Fitting a nanobody to AdhR

The site on AdhR, an HTH-type transcriptional regulator from Hungatella hathewayi, mixes greasy helical surface with acidic and basic side chains. The chemical problem is to cover the nonpolar parts without burying a charge that has no partner.

Target sequence: MMKKYGIKEVSEIMDIPSSTLRYYEKTGLIDDVERDKNGLRLYDETQLKRLMGIKCFKETGLPIAKIFEFYQYEDNLETHIDDIISLIEGHERELTARIERMQEQLQHIRHKVRFYHGIQDAIENGREWPDFKDFACPAAGSAFESFAPERCKAGIQEHPERDGERLPPPPERLREASPV

Starting nanobody: QVQLQESGGGLVQPGGSLRLSCAASGLFSDIFLMGWFRQAPGKEREFVAMIWIKVNRTDYADSVKGRFTISRDNGKNTVYLQMDSLKPEDTAVYYCAAMSFFAGLSTNPESYDSWGQGTQVTVSS

A model of the two together, with the target as the first chain:
């Protein structure tokens, strides 16, 4: 027997505003939503599964128009199997490219993490702080580029990803140990 | 992926009680619901109970309704299965399971993406 859920519960479960849930029903993105004797919406687990699919598409960056197309094709799958495959493959390519760009940005965040751990170590041991400007400049096109020192802005014309990783700072000149 | 650890199994006489616990850990995604399944020797894994993490809704297999109660602590990472009026037919390995992605029906073990190692419950006649 299939459990039924009210719109408020579904909104909390799925983290989808009730107004959005009503919009999805109005536009046909979800259908067969039952009503109780008072006219209140009742959702079942098959509709929760549909909502989860919609949520995952949105969270991975598929535009709402493409989400509508996906479910229109799925409603007549034999006729639209090539359309669905093309849509999903396109989304996969775009998501893969996005992940690759985020991985590059993560490397810049990891560099920043190493830098601030260097400062922490210097504080704990009474040493001279490392100078951030003496680490490699951030790669061009990275999210970190906008925080580069002035000298790295001339290096913006140096080429991206690989220059930042190929030119590590000279460690011995950045952090002279204090006589203790 | 969520990691799950069951505890609280053991040997009990018919009519007795046990309380199983399942602690969830992991940092990859929010959990939608957690459930308990059981598997007796030579049988398929069957649904016992589930609870939604974000709302206080539960469901039970007919065979355990009125005898078992699933609950969770005020934190979101531990669920309990209070088993009362135990019968020899309840003898099984009990598995905790979680859905981090709502992939299907809550009674279908294939819908769950994370599983504990299991804890033995034995009800001796």
């Amino acid at each position: 027997m299939m459990k039924k859920y009210g719109i408020k519960e579904v909104s909390e479960i799925m983290d989808i505003p009730s107004s959005t849930l009503r919009y999805y029903e109005k536009t046909g993105l979800i259908d067969d939503v039952e009503r109780d004797k008072n006219g209140l919406r009742l959702y079942d687990e098959t509709q929760l599964k549909r909502l989860m699919g919609i949520k995952c598409f949105k969270e991975t960056g598929l535009p709402i128009a493409k989400i509508f197309e996906f479910y229109q094709y799925e409603d007549n799958l034999e006729t639209h199997i090539d359309d669905i495959i093309s849509l999903i493959e396109g989304h996969e390519r775009e998501l893969t490219a996005r992940i690759e760009r985020m991985q590059e940005q993560l490397q810049h965040i990891r560099h920043k993490v190493r830098f601030y751990h260097g400062i922490q170590d210097a504080i704990e041991n009474g040493r001279e702080w490392p100078d951030f400007k003496d680490f490699a400049c951030p790669a061009a096109g990275s999210a970190f580029e906008s925080f580069a020192p002035e000298r790295c802005k001339a290096g913006i014309q140096e080429h991206p990803e690989r220059d930042g990783e190929r030119l590590p700072p000279p460690p011995e000149r950045l952090r002279e140990a204090s006589p203790v | 992926q969520v990691q799950l650890q069951e505890s609280g199994g053991g040997l009990v006489q018919p009519g007795g009680s046990l309380r199983l616990s399942c602690a969830a850990s992991g940092l990859f995604s929010d959990i939608f619901l957690m459930g308990w399944f059981r598997q007796a020797p030579g049988k398929e894994r069957e649904f016992v109970a589930m609870i939604w993490i974000k709302v206080n809704r539960t469901d039970y297999a007919d065979s355990v309704k009125g005898r078992f109660t699933i609950s969770r602590d005020n934190g979101k990472n531990t669920v309990y299965l209070q088993m009362d009026s135990l019968k020899p037919e309840d003898t099984a390995v009990y598995y905790c399971a979680a859905m981090s992605f709502f992939a299907g029906l809550s009674t279908n073990p294939e819908s769950y993406d994370s599983w504990g190692q299991g804890t033995q419950v034995t009800v001796s006649s």

Structures and binding outcomes here all come from computer models, so every verdict is a prediction and none is a measurement. Numbering runs sequentially along each chain, without an antibody scheme. Replacements are always in the nanobody, and AdhR residues are marked as the target's. Each mutant is made from and compared with the reference, the best design so far.

Q: In CDR2, Trp52 hydrogen-bonds to target Tyr5 and lies against target Tyr5, Ile13 and Leu48. Arg57 sits near target Lys3, rests on Tyr5, bonds to the Lys4 backbone and forms a salt bridge with Glu9. What follows from p.Trp52Met and p.Arg57Leu?

A: The mutant is a far poorer predicted binder, with no reliable pose. Methionine and leucine cannot supply the same polar bonds, a plausible cause, though their effects cannot be separated.

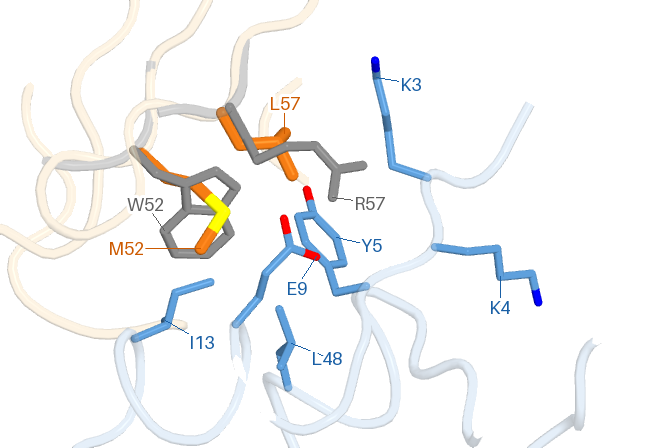
Replacements p.Trp52Met and p.Arg57Leu are overlaid on the earlier pose near target Tyr5, Glu9 and Ile13, with old side chains gray, new ones orange and target residues blue. Only one of the repeated predictions is pictured each time, with dashes for its possible hydrogen bonds; only those that persist from model to model count as bonds in the text.

Q: Beside Arg57, the Thr58 backbone bonds to target Lys3. In CDR3, Phe101 touches target Met52 and Cys56, and Ser106 hydrogen-bonds to target Glu45. How do p.Arg57Lys, p.Thr58Ile, p.Phe101Ile and p.Ser106Gly fare?

A: Together they score far below the reference, and the model cannot place the nanobody confidently. Lysine keeps the charge but lacks arginine's flat, branched bonding group, and glycine has no hydroxyl. Either loss could matter, as could the isoleucines.

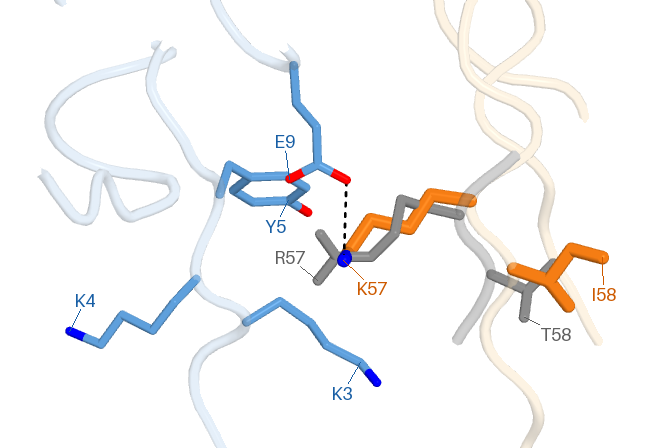
Replacements p.Arg57Lys and p.Thr58Ile appear with target Lys3, Lys4, Tyr5 and Glu9.

Q: Lys54 in CDR2 touches target Ile13, while Phe102 in CDR3 spans target Glu45, Leu48, Lys49 and Met52. What happens with p.Trp52Tyr, p.Lys54His, p.Thr58Ser and p.Phe102Leu?

A: This is a poorer predicted binder. Tyr52 keeps the bond to target Tyr5 but loses Leu48, and Leu102 no longer reaches target Glu45. His54 has no stable contact, while Ser58 preserves the backbone bond. The smaller side chains at 52 and 102 probably cover less surface.

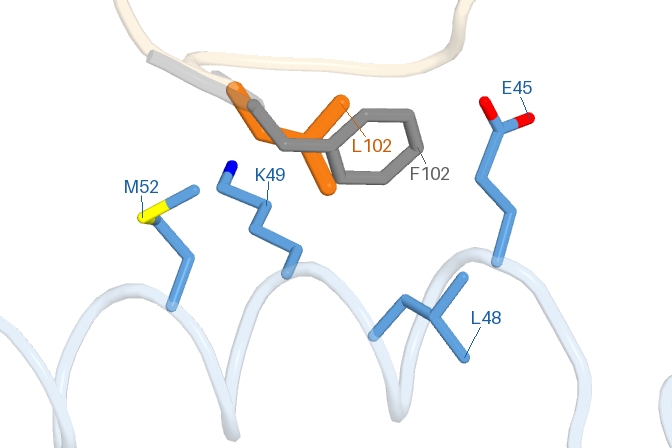
Replacement p.Phe102Leu is shown beside target Glu45, Leu48, Lys49 and Met52.

Q: Phe32 in CDR1 lies against target Ile13, Met14 and Met52, and Val55 in CDR2 against target Glu9, Glu12 and Ile13. What comes of p.Phe32Leu and p.Val55Ile?

A: The pair scores above the starting design and becomes the reference. Ile55 keeps the same neighbors, Leu32 only grazes target Ile13 and Met52, and Phe101 loses target Cys56. Isoleucine's extra carbon may fill its space better, but the contacts do not readily explain the gain.

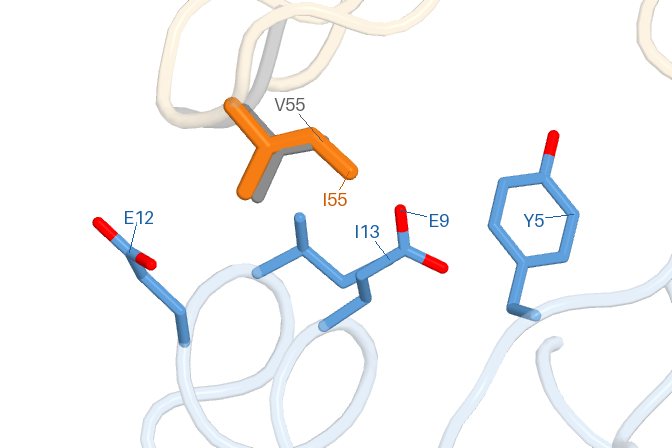
Replacement p.Val55Ile is drawn with target Tyr5, Glu9, Glu12 and Ile13.

Q: Leu32 now brushes target Ile13 and Met52, and Phe101 rests on that same methionine. How do p.Leu32Val and p.Phe101Ala compare?

A: They give a poorer predicted binder. Both new residues make only faint contact with target Met52, so shrinking them together likely leaves this nonpolar side chain underpacked.

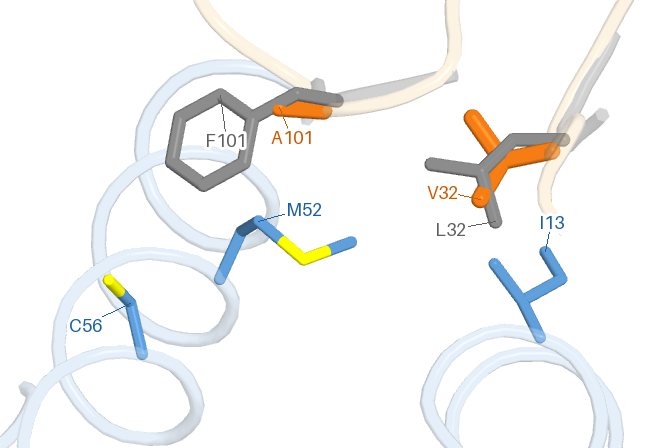
Replacements p.Leu32Val and p.Phe101Ala appear near target Ile13, Met52 and Cys56.

Q: Met34 in CDR1 has no stable target contact, and Leu105 in CDR3 leans on target Glu45. What do p.Met34Val and p.Leu105Phe do?

A: The mutant scores about level with the reference, which stays. Val34 remains out of contact, while Phe105 keeps target Glu45 and adds Met2. That extra touch at the chain's end apparently adds little.

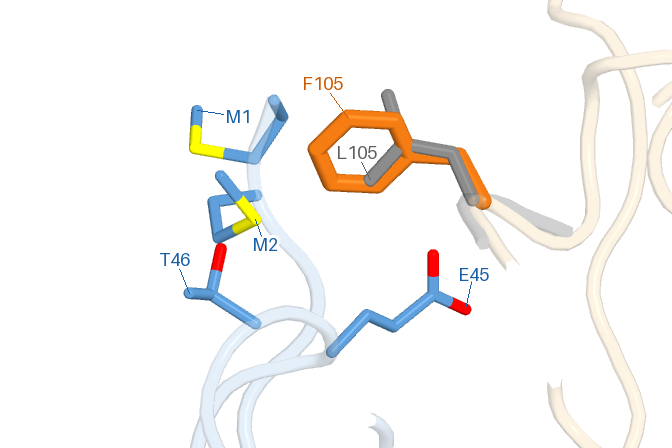
Replacement p.Leu105Phe is shown with target Met1, Met2, Glu45 and Thr46.

Q: In CDR3, Ser100 makes no lasting contact and Ala103 just grazes target Lys49. What is the effect of p.Ser100Thr and p.Ala103Gly?

A: Predicted binding is essentially unchanged, and neither is kept. Thr100 stays clear and Gly103 still skims target Lys49, suggesting that these positions carry little of the interface.

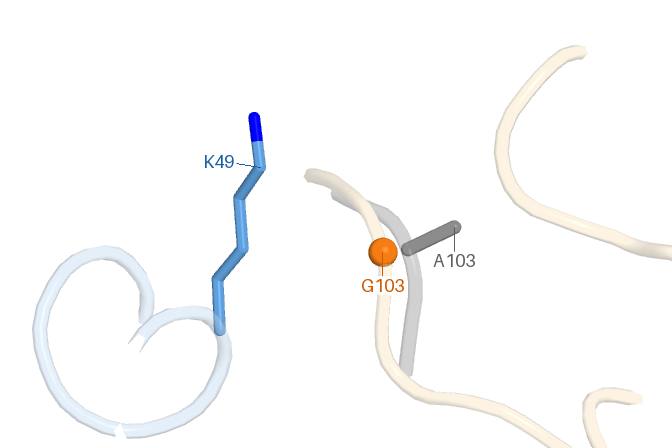
Replacement p.Ala103Gly is drawn beside target Lys49.

Q: Phe101 contacts target Met52, and Phe102 covers target Glu45, Leu48, Lys49 and Met52. Where do p.Phe101Tyr and p.Phe102Pro place the mutant?

A: It scores below the reference. Tyr101 reaches target Met52 and Cys56, but Pro102 retains only Met52. Proline is the likelier cause, since it covers less of the helix and constrains the loop backbone.

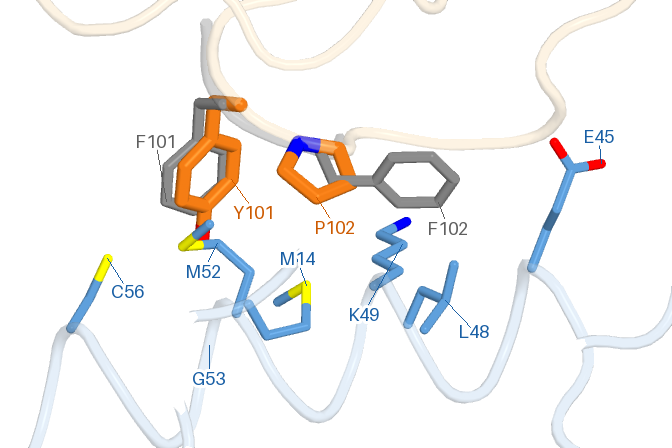
Replacements p.Phe101Tyr and p.Phe102Pro appear with target Glu45, Leu48, Lys49, Met52 and Cys56.

Q: Asn56 in CDR2 and Asn108 and Pro109 in CDR3 have no steady target partners, while Phe101 sits on target Met52. What results from p.Asn56Gly, p.Phe101Tyr, p.Asn108Asp and p.Pro109Glu?

A: The mutant is a better predicted binder, and all four replacements pass into the new reference. Tyr101 still sits on target Met52 and the others stay out of contact. Loop shape or added negative charge might help, but the contacts give no explanation and no single replacement earns the credit.

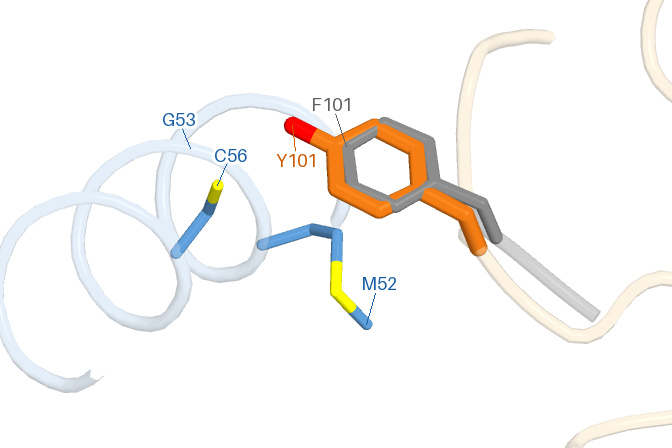
Replacement p.Phe101Tyr is shown near target Met52, Gly53 and Cys56.

Q: In this reference, Leu32 and Tyr101 meet target Met52, Leu105 meets target Glu45, and Arg57 engages target Lys4, Tyr5 and Glu9. How do p.Leu32Gly, p.Arg57Asp, p.Tyr101Leu and p.Leu105Arg perform?

A: They score far below it, without a dependable pose. Aspartate would face target Glu9 with a like charge, plausibly turning attraction into repulsion. Reduced cover for target Met52 may add to the loss.

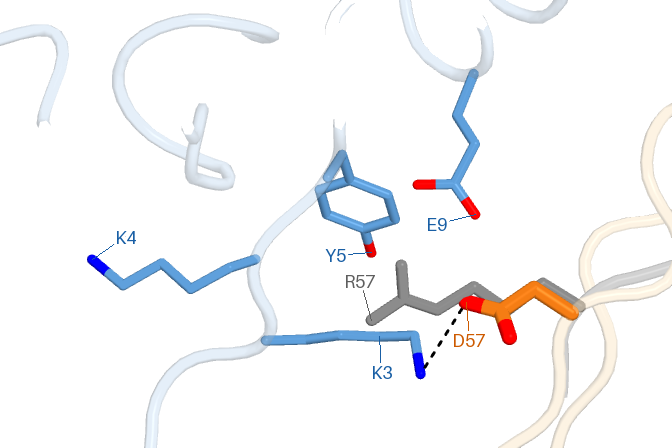
Replacement p.Arg57Asp is drawn with target Lys3, Lys4, Tyr5 and Glu9.

Q: Tyr101 and Phe102 lie on the helix bearing target Met52, Ala103 skims target Lys49, and Ser106 hydrogen-bonds to target Lys3 and Glu45. What about p.Tyr101Asp, p.Phe102Met, p.Ala103Ser and p.Ser106Gly?

A: A far poorer predicted binder results. Asp101 loses steady contact, Met102 loses target Glu45, and Gly106 only brushes it, with the hydrogen bonds gone. Ser103 behaves like alanine, while nanobody Met50 leaves target Lys3. Losing aromatic cover and polar anchoring together probably accounts for the drop.

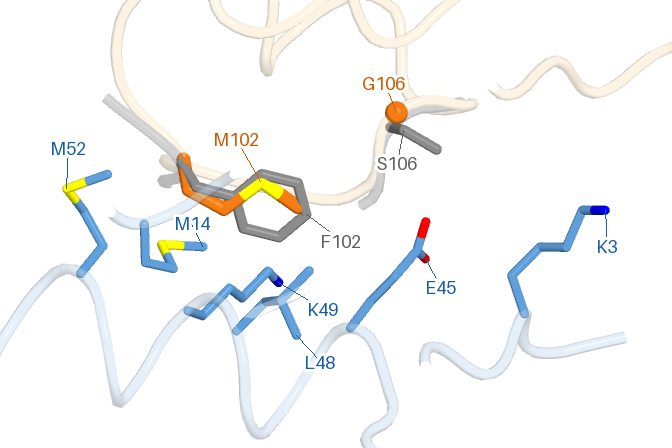
Replacements p.Phe102Met and p.Ser106Gly appear with target Lys3, Glu45, Leu48, Lys49 and Met52.

Q: Asp59 in CDR2 forms a salt bridge with target Lys3, and Tyr101 rests on target Met52. What do p.Asp59Trp and p.Tyr101Ile bring?

A: The mutant scores far below the reference and has no trustworthy pose. Tryptophan puts bulk where the lysine had an opposite charge, and isoleucine removes a flat ring. Either could be responsible.

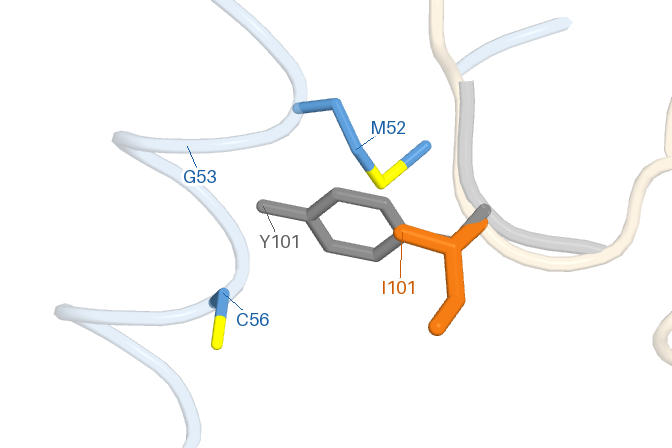
Replacement p.Tyr101Ile is overlaid on the earlier pose beside target Met52, Gly53 and Cys56.

Q: Ala103 lightly touches target Lys49, as Thr107 in CDR3 does target Lys3. How do p.Ala103Ser and p.Thr107Asp turn out?

A: The result is roughly a tie, so the reference stands. Both contacts remain faint, and Leu105 loses target Glu45. Asp107 forms no salt bridge with target Lys3, which may be why its charge brings no evident gain.

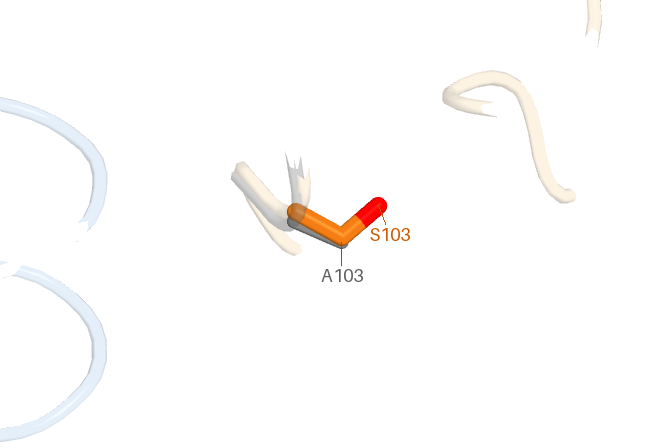
Replacement p.Ala103Ser is shown with no target residue near enough to draw.

Q: Leu32 and Tyr101 contact target Met52, Lys54 now lies against target Glu12, and Leu105 against target Glu45. What follows from p.Leu32Ile, p.Lys54Leu, p.Tyr101Arg and p.Leu105Ile?

A: This is a far poorer predicted binder, whose placement is uncertain. Arginine brings charge to a nonpolar spot and Leu54 removes a positive charge beside an acid, though these explanations remain guesses.

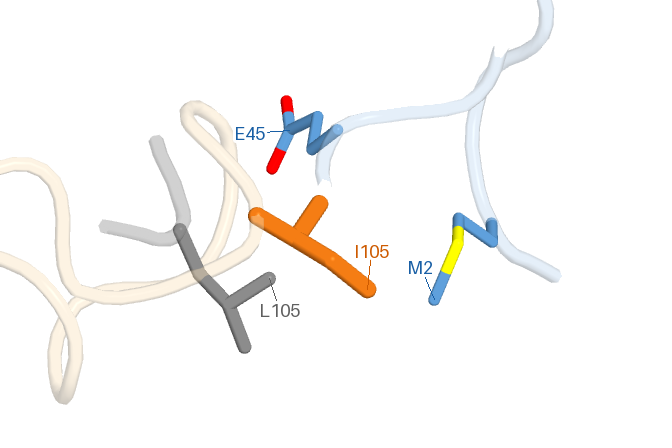
Replacement p.Leu105Ile is drawn near target Met2 and Glu45.

Q: Leu32, Tyr101 and Phe102 all meet target Met52, while Arg57 pairs with target Glu9. What happens with p.Leu32Phe, p.Arg57Thr, p.Tyr101His and p.Phe102Leu?

A: The mutant scores far below the reference. Phe32 and Leu102 touch only target Met52, His101 has no stable partner, and Thr57 keeps just a hydrogen bond to target Glu9. Target Lys3 also loses its Met50 contact, Asp59 salt bridge and Ser106 bond, suggesting that the whole interface shifts.

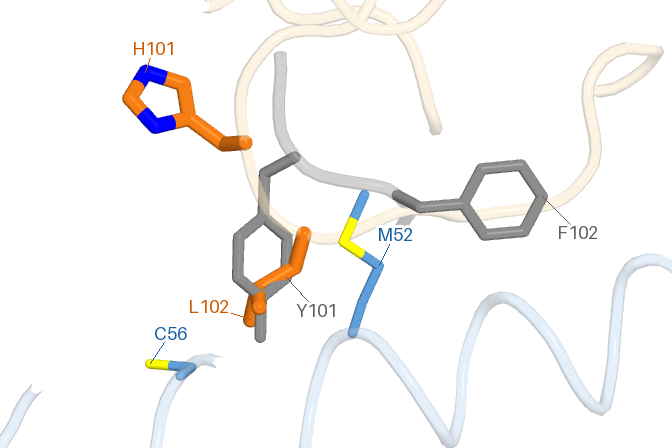
Replacements p.Tyr101His and p.Phe102Leu appear near target Met52 and Cys56, with the old binder overlaid on the new pose.

The best design overall carries p.Phe32Leu, p.Val55Ile, p.Asn56Gly, p.Phe101Tyr, p.Asn108Asp and p.Pro109Glu. It is a far better predicted binder than the start, with a moderately confident modeled interface.

Final nanobody: QVQLQESGGGLVQPGGSLRLSCAASGLFSDILLMGWFRQAPGKEREFVAMIWIKIGRTDYADSVKGRFTISRDNGKNTVYLQMDSLKPEDTAVYYCAAMSYFAGLSTDEESYDSWGQGTQVTVSS

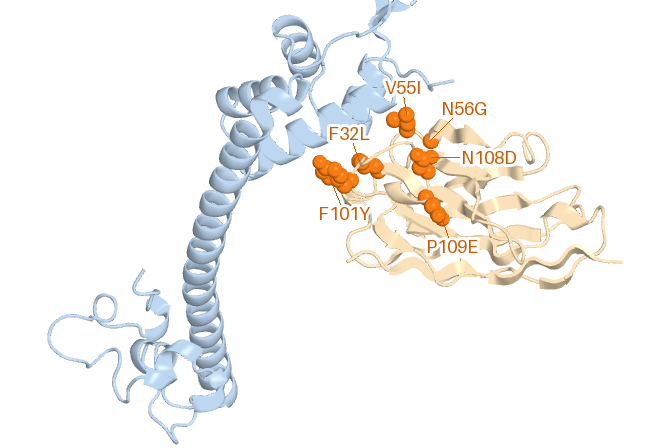
The final complex shows the target in pale blue and the binder in pale orange, with side chains that differ from the start as orange spheres.

Because replacements always come in groups, preferences at single positions are inferences. In CDR2, the predictions favor Trp52 against target Tyr5, Ile13 and Leu48, Arg57 for target Glu9 and the Lys4 backbone, and Asp59 opposite target Lys3. Branched, nonpolar Ile55 suits the helix around target Ile13.

In CDR3, they favor phenylalanine at 102 across target Leu48, Lys49 and Met52, tyrosine or phenylalanine at 101, and a Ser106 hydroxyl for target Glu45 and Lys3. CDR1's Leu32 helps cover target Met52, while positions 34, 100, 103, 105 and 107 tolerate some change. The predictions argue against shrinking the aromatics at 52, 101 and 102, putting charge at 101, or giving up the polar partners at 57, 59 and 106.